Mutations at the interface of a nanobody designed against biotin carboxyl carrier protein

The target was a bacterial biotin carboxyl carrier protein, the component of acetyl-CoA carboxylase that carries biotin between catalytic sites. The site addressed by the binder, a nanobody (VHH), combined a strand surface bearing aromatic and acidic side chains with neighbouring loops, one of them rich in proline.

Target sequence: MADIQSPLPGTFYHRPSPEDAPYKSKGDAVAVGDVIGLVEVMKTFIEVKSEIAGTFGDYAAGNEAAVTAGQVLATLDD

Starting nanobody sequence: EVQLVESGGGLVQPGGSLTLSCAASGSILRFVIIAWYRQAPGKKRELVAEIRSSGSTYYMDSVKGRFTISRDNAKNSVYLQMNSLRAEDTAVYYCAAFEITRGGEVYEHWGQGTLVTVSS

In silico complex, binder last:
Amino acid sequence: MADIQSPLPGTFYHRPSPEDAPYKSKGDAVAVGDVIGLVEVMKTFIEVKSEIAGTFGDYAAGNEAAVTAGQVLATLDD
Amino acid sequence: EVQLVESGGGLVQPGGSLTLSCAASGSILRFVIIAWYRQAPGKKRELVAEIRSSGSTYYMDSVKGRFTISRDNAKNSVYLQMNSLRAEDTAVYYCAAFEITRGGEVYEHWGQGTLVTVSS
């Protein structure tokens, strides 16, 4: 099981808006560079890209949850 | 294209109350953050209050306990209830909404503002 971690403290988003689907769902293919979410710092939104390939497991941090740097945001099933 | 229209500003005595409204031309569910800013003459625009899509709110220290932000998704509107108004609350109040594209780009949507004057 591999993890995707937050690069910064901030607010984590699974999706750009309540009306959108999440960037990834369980079972989706993940390629290196795929966006899996956003971290917001003071209304600046930073893409969280996977550094690993695999199959998306689940989000570990909730949508719109406060996160710290290095916190696990999502897991991959490899 | 979303339009934001503020209303409810006016002249009020110190200690008085006003309710500001921000009406959107479309669904406010597309915005992750909706906020009230204010700008007094000769001063920088400052964040007054915000409400997130989760329902979480923030208030600047000087208004905490006096102002309340709320939203009504069915009416596509956001409100700022202002109580115990003071002379330093005099400003043009702006509604702002923040939309994020799937590519991570931020669109800011601003109203024209509504003037609040607190004076004896």

All structures and binding outcomes were computed, and none was checked by experiment. Residues were numbered sequentially along each chain, without an antibody numbering scheme.

In the starting model, the nanobody's CDR1 loop lay against target Tyr13, Glu19 and Lys43. CDR2 made polar contacts with target Tyr13, Glu40, Lys43 and Glu64, while CDR3 covered target Pro16, Tyr23 and Phe45. Each trial introduced mutations into the best design so far, called the template.

The first trial put valine in place of Ile33 in CDR1, and the variant was predicted to bind worse. Isoleucine had rested against target Lys43, whose long hydrocarbon stem can accommodate a nonpolar neighbour. Valine is one carbon shorter and may have covered that stem less well, although the variant could not be placed reliably enough to show this. Ile33 was retained.

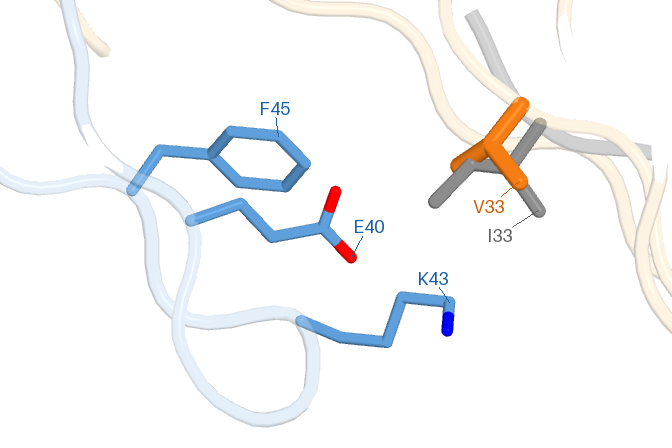
Valine in place of binder Ile33 near target Glu40, Lys43 and Phe45, with the old side chain in gray, the new one in orange and target residues in blue. The close-ups each come from a single predicted structure, whose polar contacts are dashed; only those that persist from model to model count as bonds in the text.

Glycine in place of Arg30, together with phenylalanine in place of Val32, made the nanobody less likely to bind, by the model. Of these CDR1 residues, Arg30 had only grazed target Ser17 and Glu19, whereas Val32 had sat against target Tyr13. No dependable arrangement emerged for the variant. The large ring may have crowded the interface, or glycine may have loosened the loop. Neither mutation was kept.

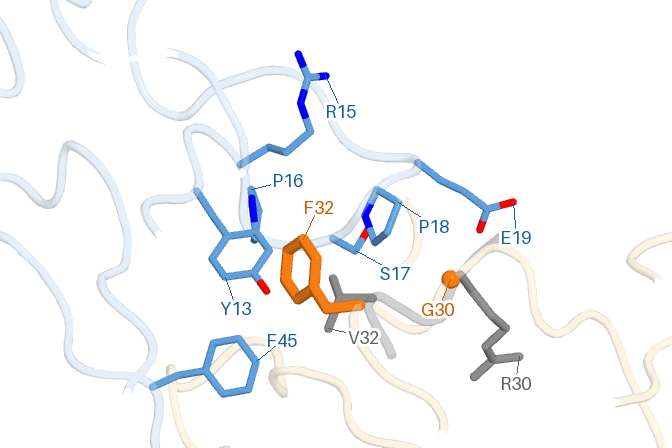
Glycine in place of binder Arg30 and phenylalanine in place of Val32, near target Tyr13, Ser17, Glu19 and Phe45.

With asparagine in place of Ser27 in CDR1, predicted binding was about the same. Both small polar side chains formed a hydrogen bond to target Glu19, so the exchange apparently preserved the role of this position. The template kept its serine.

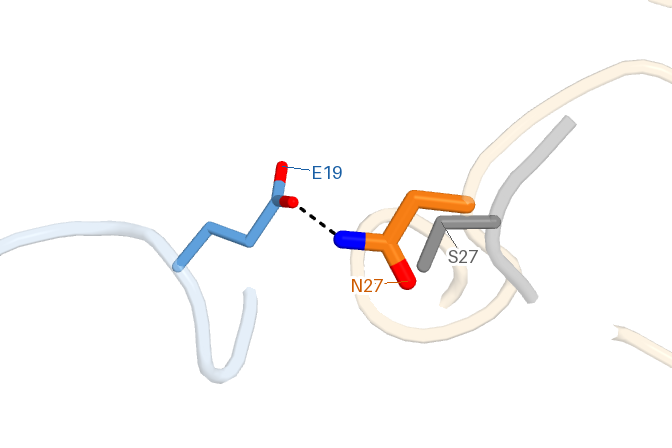
Asparagine in place of binder Ser27, beside target Glu19.

The next trial combined asparagine in place of Tyr58 in CDR2 with valine in place of Ile100 in CDR3, and the pair was expected to help. Neither residue at position 58 made a persistent contact with the target. Isoleucine had touched target Pro16 and Phe45, and valine kept only Phe45. Binder Ser27 also lost its hydrogen bond to target Glu19, and binder Ser54 its packing against target Glu64. These losses did not explain the gain, and neither mutation could be credited alone. Both entered the template.

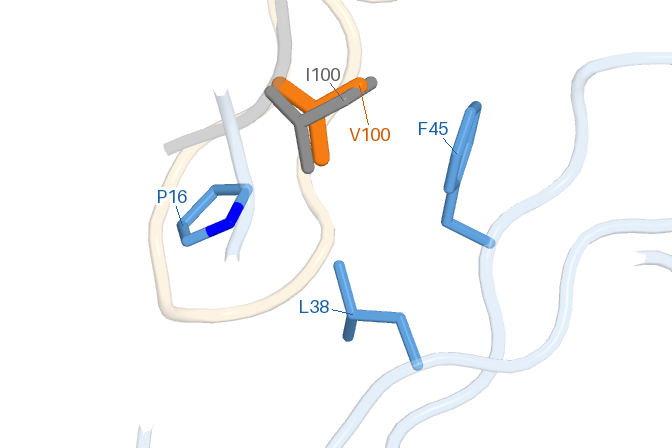
Valine in place of binder Ile100, with target Pro16, Leu38 and Phe45.

Isoleucine in place of Val32 in CDR1 was expected to hurt. Valine lay against target Tyr13 and Phe45 in this template, and isoleucine reached target Pro16 as well. Binder Val100 also gained contact with that proline, but the backbone of binder Ser54 lost its hydrogen bond to target Glu64. The added bulk may have shifted the nanobody at the expense of CDR2, a reading compatible with the earlier phenylalanine variant. Val32 stayed.

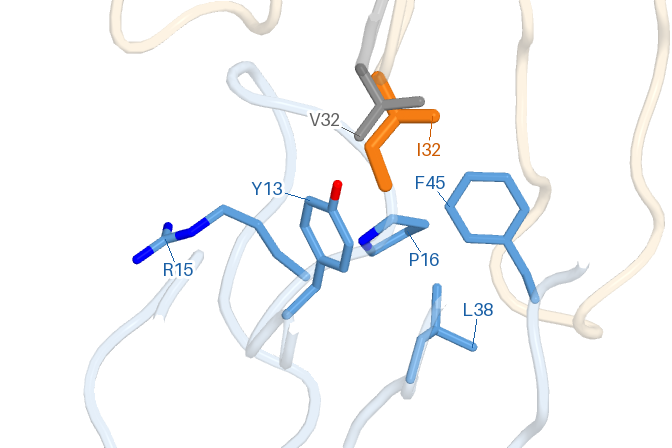
Isoleucine in place of binder Val32, near target Tyr13, Pro16 and Phe45.

A variant with leucine in place of Arg102 in CDR3 was predicted to bind worse. Like arginine, leucine lay against target Pro16 and Tyr23 and made a backbone hydrogen bond to that tyrosine. Its nonpolar side chain, however, could not replace arginine's hydrogen bond to the backbone of target Ala21. Binder Val100 again gained contact with target Pro16, and binder Ser54 again lost its backbone bond to target Glu64. Arginine probably suited this loop because it offered both a stem for packing and a polar tip, and it was retained.

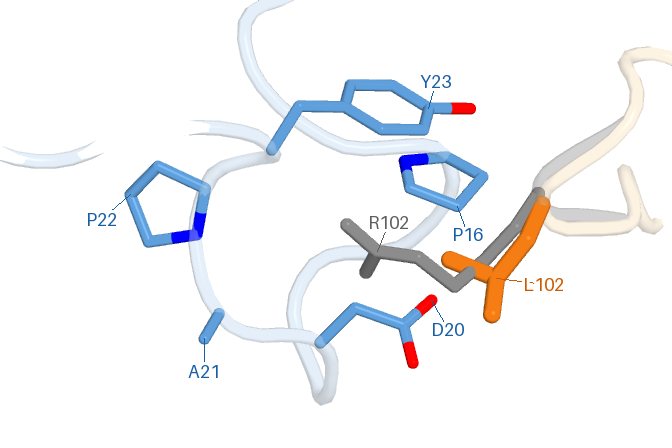
Leucine in place of binder Arg102, with target Pro16, Ala21 and Tyr23.

Valine in place of Ser53 in CDR2 and glutamate in place of Gly104 in CDR3 left the nanobody far less likely to bind, by the model. Serine had touched target Pro18 and hydrogen-bonded to target Glu64, while glycine had just brushed target Leu38 and Phe45. The variant's placement was uncertain. Removing the hydroxyl, or bringing a charge close to that nonpolar patch, could each have been responsible. The template was unchanged.

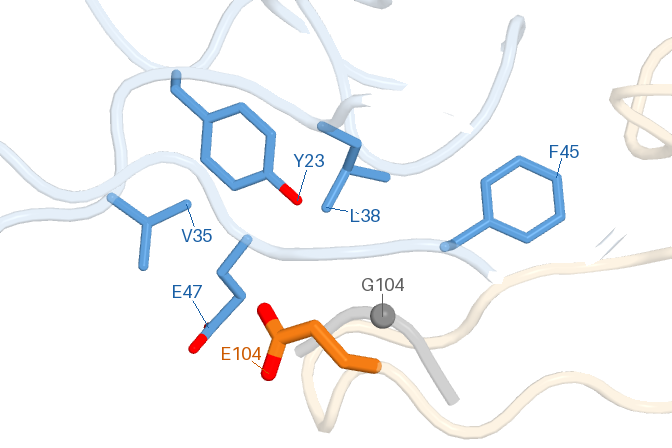
Glutamate in place of binder Gly104, near target Leu38, Phe45 and Glu47.

When CDR3 received phenylalanine in place of Val100 and tyrosine in place of Arg102, the design was predicted to bind far worse. Valine had contacted target Phe45, and arginine had engaged target Pro16, Ala21 and Tyr23. The model gave no trustworthy complex for the variant. The aromatic rings may have been too bulky here, in addition to the loss of arginine's polar tip. Both mutations were discarded.

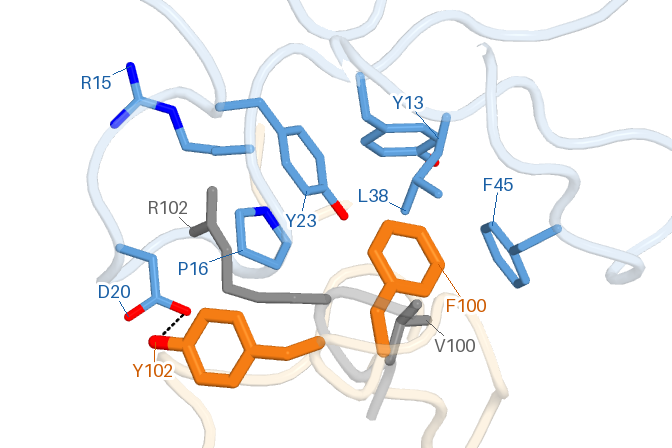
Phenylalanine in place of binder Val100 and tyrosine in place of Arg102, near target Pro16, Tyr23, Leu38 and Phe45.

Tyrosine in place of Ser53 in CDR2 was predicted to improve binding. Serine had reached only target Pro18 and Glu64. Tyrosine lay against target Tyr13, Asn63 and the stretch from Arg15 to Pro18. It hydrogen-bonded to the target's Arg15 backbone and to Asn63, while its own backbone bonded to Glu64. Nearby, binder Arg52 gained packing against target Tyr13, and target Glu64 gained packing from binder Ser54 and a hydrogen bond from binder Ser56. A broad ring ending in a hydroxyl appeared to fill space that serine had left open while satisfying polar groups at its edge. The mutation was carried forward.

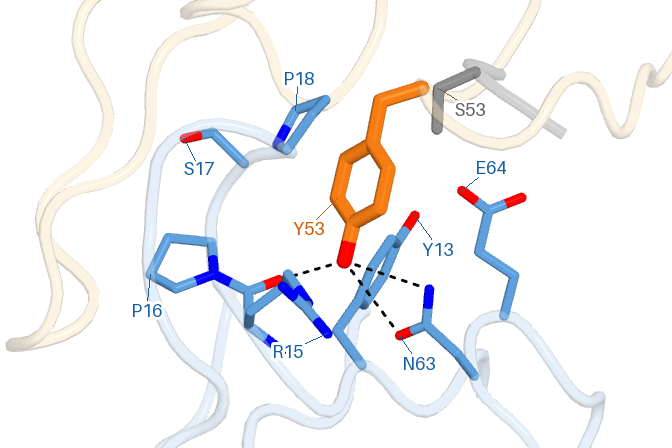
Tyrosine in place of binder Ser53, with target Tyr13, Arg15 to Pro18, Asn63 and Glu64.

With valine in place of Leu29 in CDR1, the model judged the nanobody more likely to bind. Leucine had leaned on target Glu19, and valine touched target Pro18 as well. The compact branched side chain may have fitted more closely against this turn of the target loop. Val29 joined the template.

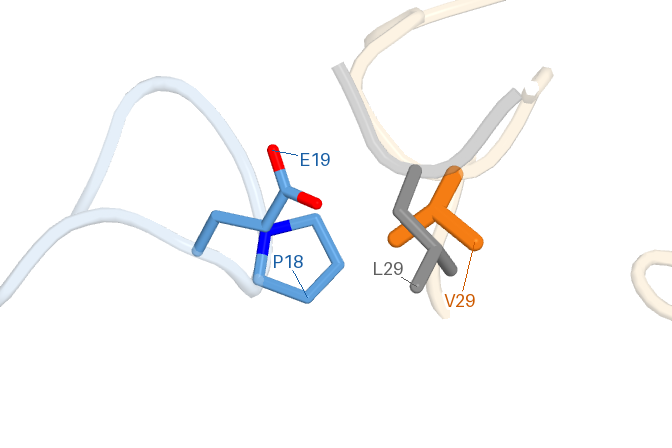
Valine in place of binder Leu29, beside target Pro18 and Glu19.

Leucine in place of Arg52 in CDR2 was expected to hurt greatly. Arginine had formed a salt bridge with target Glu40, hydrogen-bonded to target Thr11 and Tyr13, and packed against both of those residues and target Glu64. The leucine variant could not be positioned with confidence. Leucine offers neither a charge nor side-chain hydrogen bonds, so loss of this polar network was the likely cause. Arg52 remained.

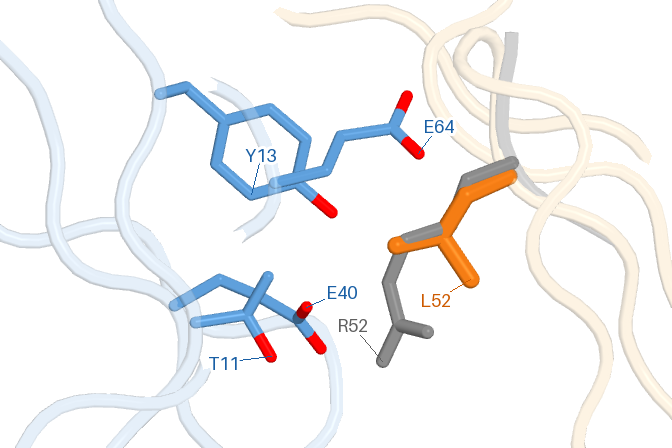
Leucine in place of binder Arg52, overlaid on the template's pose, with target Thr11, Tyr13, Glu40 and Glu64.

A CDR2 variant carrying aspartate in place of Arg52 and tyrosine in place of Ser54 was predicted to bind far worse. It gave up the arginine network and the serine hydroxyl that had bonded to target Glu64, and its own contacts could not be established. Aspartate near target Glu40 and Glu64 would plausibly have been repelled, though its effect could not be separated from that of tyrosine. Neither mutation was adopted.

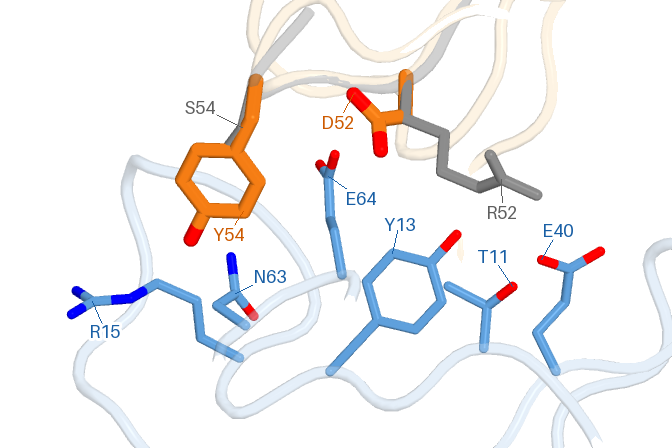
Aspartate in place of binder Arg52 and tyrosine in place of Ser54, overlaid on the template's pose, with target Tyr13, Glu40, Asn63 and Glu64.

Restoring serine in place of Tyr53 made binding far less likely, by the model. The broad contact along the target loop shrank to packing against Pro18, accompanied by a hydrogen bond to target Glu64. The contacts that binder Arg52, Ser54 and Ser56 had gained alongside tyrosine also disappeared. This reversal suggested that tyrosine helped seat the surrounding CDR2 residues, and the template kept it.

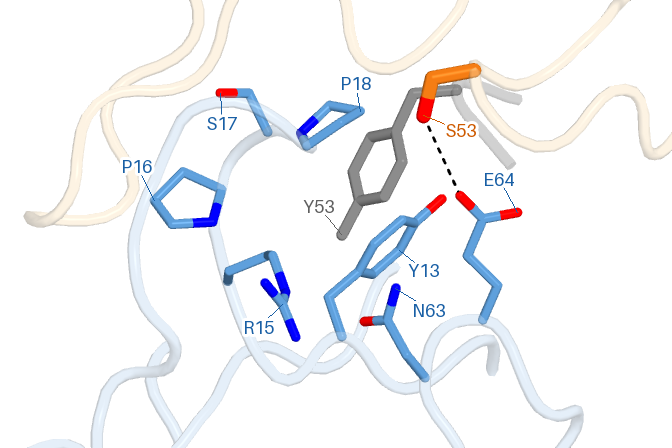
Serine in place of binder Tyr53, near target Tyr13, Arg15 to Pro18, Asn63 and Glu64.

Leucine in place of Val100, paired with methionine in place of Arg102, was expected to hurt. In CDR3, valine by now touched target Pro16, Leu38 and Phe45, and leucine did the same. Methionine preserved the contacts with target Pro16 and Tyr23 and added Asp20, but lacked the hydrogen bond to the target's Ala21 backbone. Binder Arg52 also lost its hydrogen bond to target Thr11. The result again pointed to the value of arginine's tip at position 102, although Leu100 may have contributed. The pair was dropped.

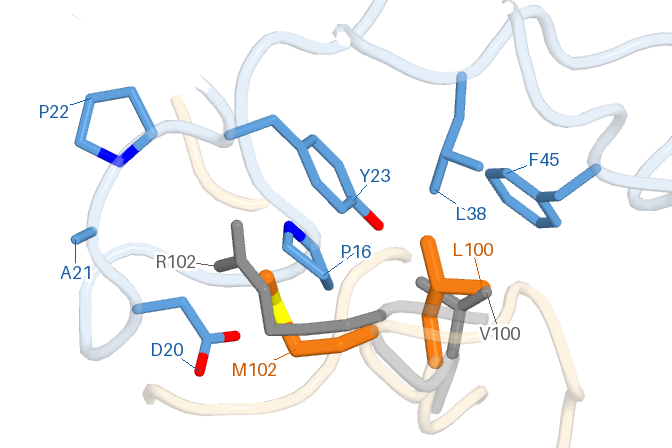
Leucine in place of binder Val100 and methionine in place of Arg102, with target Pro16, Asp20, Ala21, Tyr23 and Phe45.

Glycine in place of Ser54 in CDR2 left predicted binding essentially unchanged. The side-chain hydrogen bond and packing against target Glu64 were lost, but the backbone bond survived, suggesting that the main chain mattered more here. Binder Val29 also lost contact with target Pro18, so that contact may not have fully explained valine's earlier benefit. Ser54 was kept.

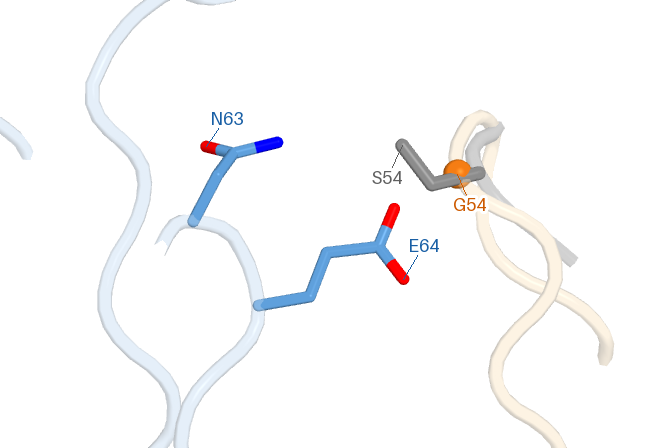
Glycine in place of binder Ser54, beside target Asn63 and Glu64.

Lysine in place of Arg30 in CDR1 was expected neither to help nor to hurt. Both side chains only skimmed target Pro16, Ser17 and Glu19, and an exchange of positive residues at the rim probably disturbed little. The template stayed as it was.

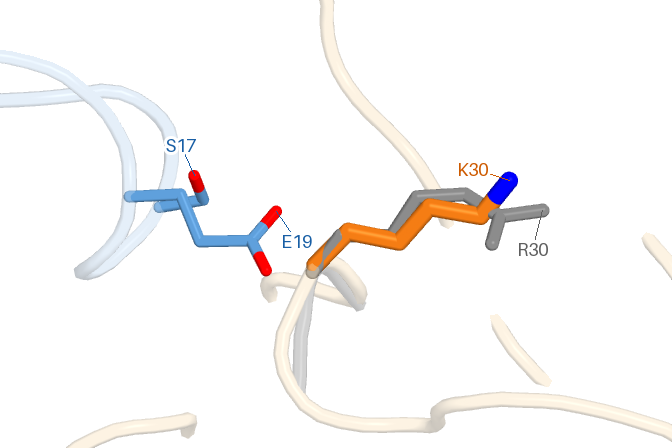
Lysine in place of binder Arg30, near target Ser17 and Glu19.

With serine in place of Tyr53 and leucine in place of Val100, the nanobody was predicted to bind far worse. In CDR3, leucine matched valine's contacts with target Pro16, Leu38 and Phe45. In CDR2, serine again reached only target Pro18 and Glu64. Binder Arg52 lost its bond to target Thr11 and its packing against Tyr13, and binder Ser56 lost its bond to target Glu64. Because serine alone had already caused a large predicted loss, it probably accounted for most of this one. Neither mutation was retained.

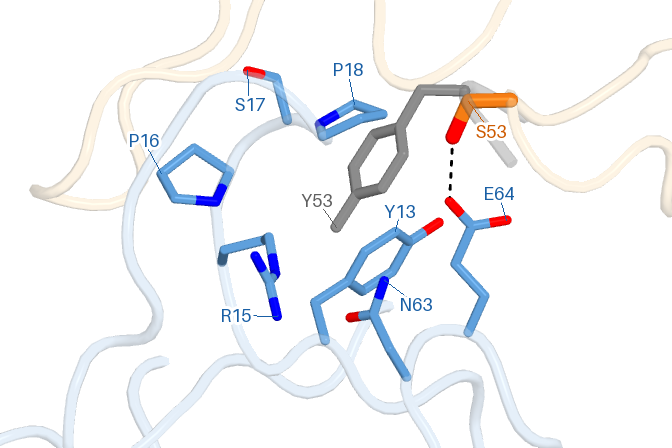
Serine in place of binder Tyr53, with target Tyr13, Pro18, Asn63 and Glu64.

The best design overall carried valine in place of Leu29, tyrosine in place of Ser53, asparagine in place of Tyr58 and valine in place of Ile100. It was predicted to bind far better than the starting nanobody, and its interface was modelled with confidence.

Final nanobody sequence: EVQLVESGGGLVQPGGSLTLSCAASGSIVRFVIIAWYRQAPGKKRELVAEIRYSGSTNYMDSVKGRFTISRDNAKNSVYLQMNSLRAEDTAVYYCAAFEVTRGGEVYEHWGQGTLVTVSS

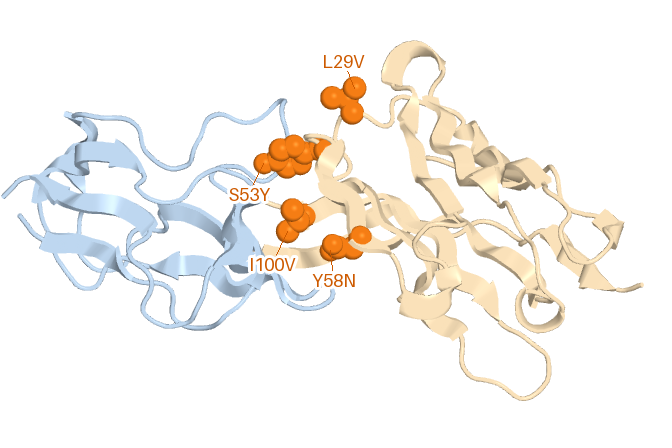
The final complex, with the target in pale blue, the binder in pale orange and side chains that differ from the start as orange spheres.

The predictions favored a binder anchored through CDR2. Arginine at position 52 paired with target Glu40 and bonded to Thr11 and Tyr13, tyrosine at 53 lay along the target's Arg15 to Pro18 loop, and the backbone at 54 bonded to target Glu64. In CDR3, they favored arginine at 102, which combined packing against target Pro16 and Tyr23 with a bond to the Ala21 backbone. Modest aliphatic side chains completed the preferred surface, with valine at binder positions 29 and 32 and isoleucine at 33. Valine at 100 also fitted, although it was never tested alone. The salt bridge from binder Glu50 to target Lys43 and the packing by binder Phe98 and Val106 were present in both the starting and final designs but went untested, while binder positions 27 and 30 tolerated conservative exchanges. The predictions argued against replacing Arg52 or Arg102 with nonpolar residues, shrinking Tyr53 or Ile33, and enlarging Val32. On the weaker evidence of paired mutations, they also disfavored acidic residues at binder positions 52 and 104 and aromatic rings at 100 and 102.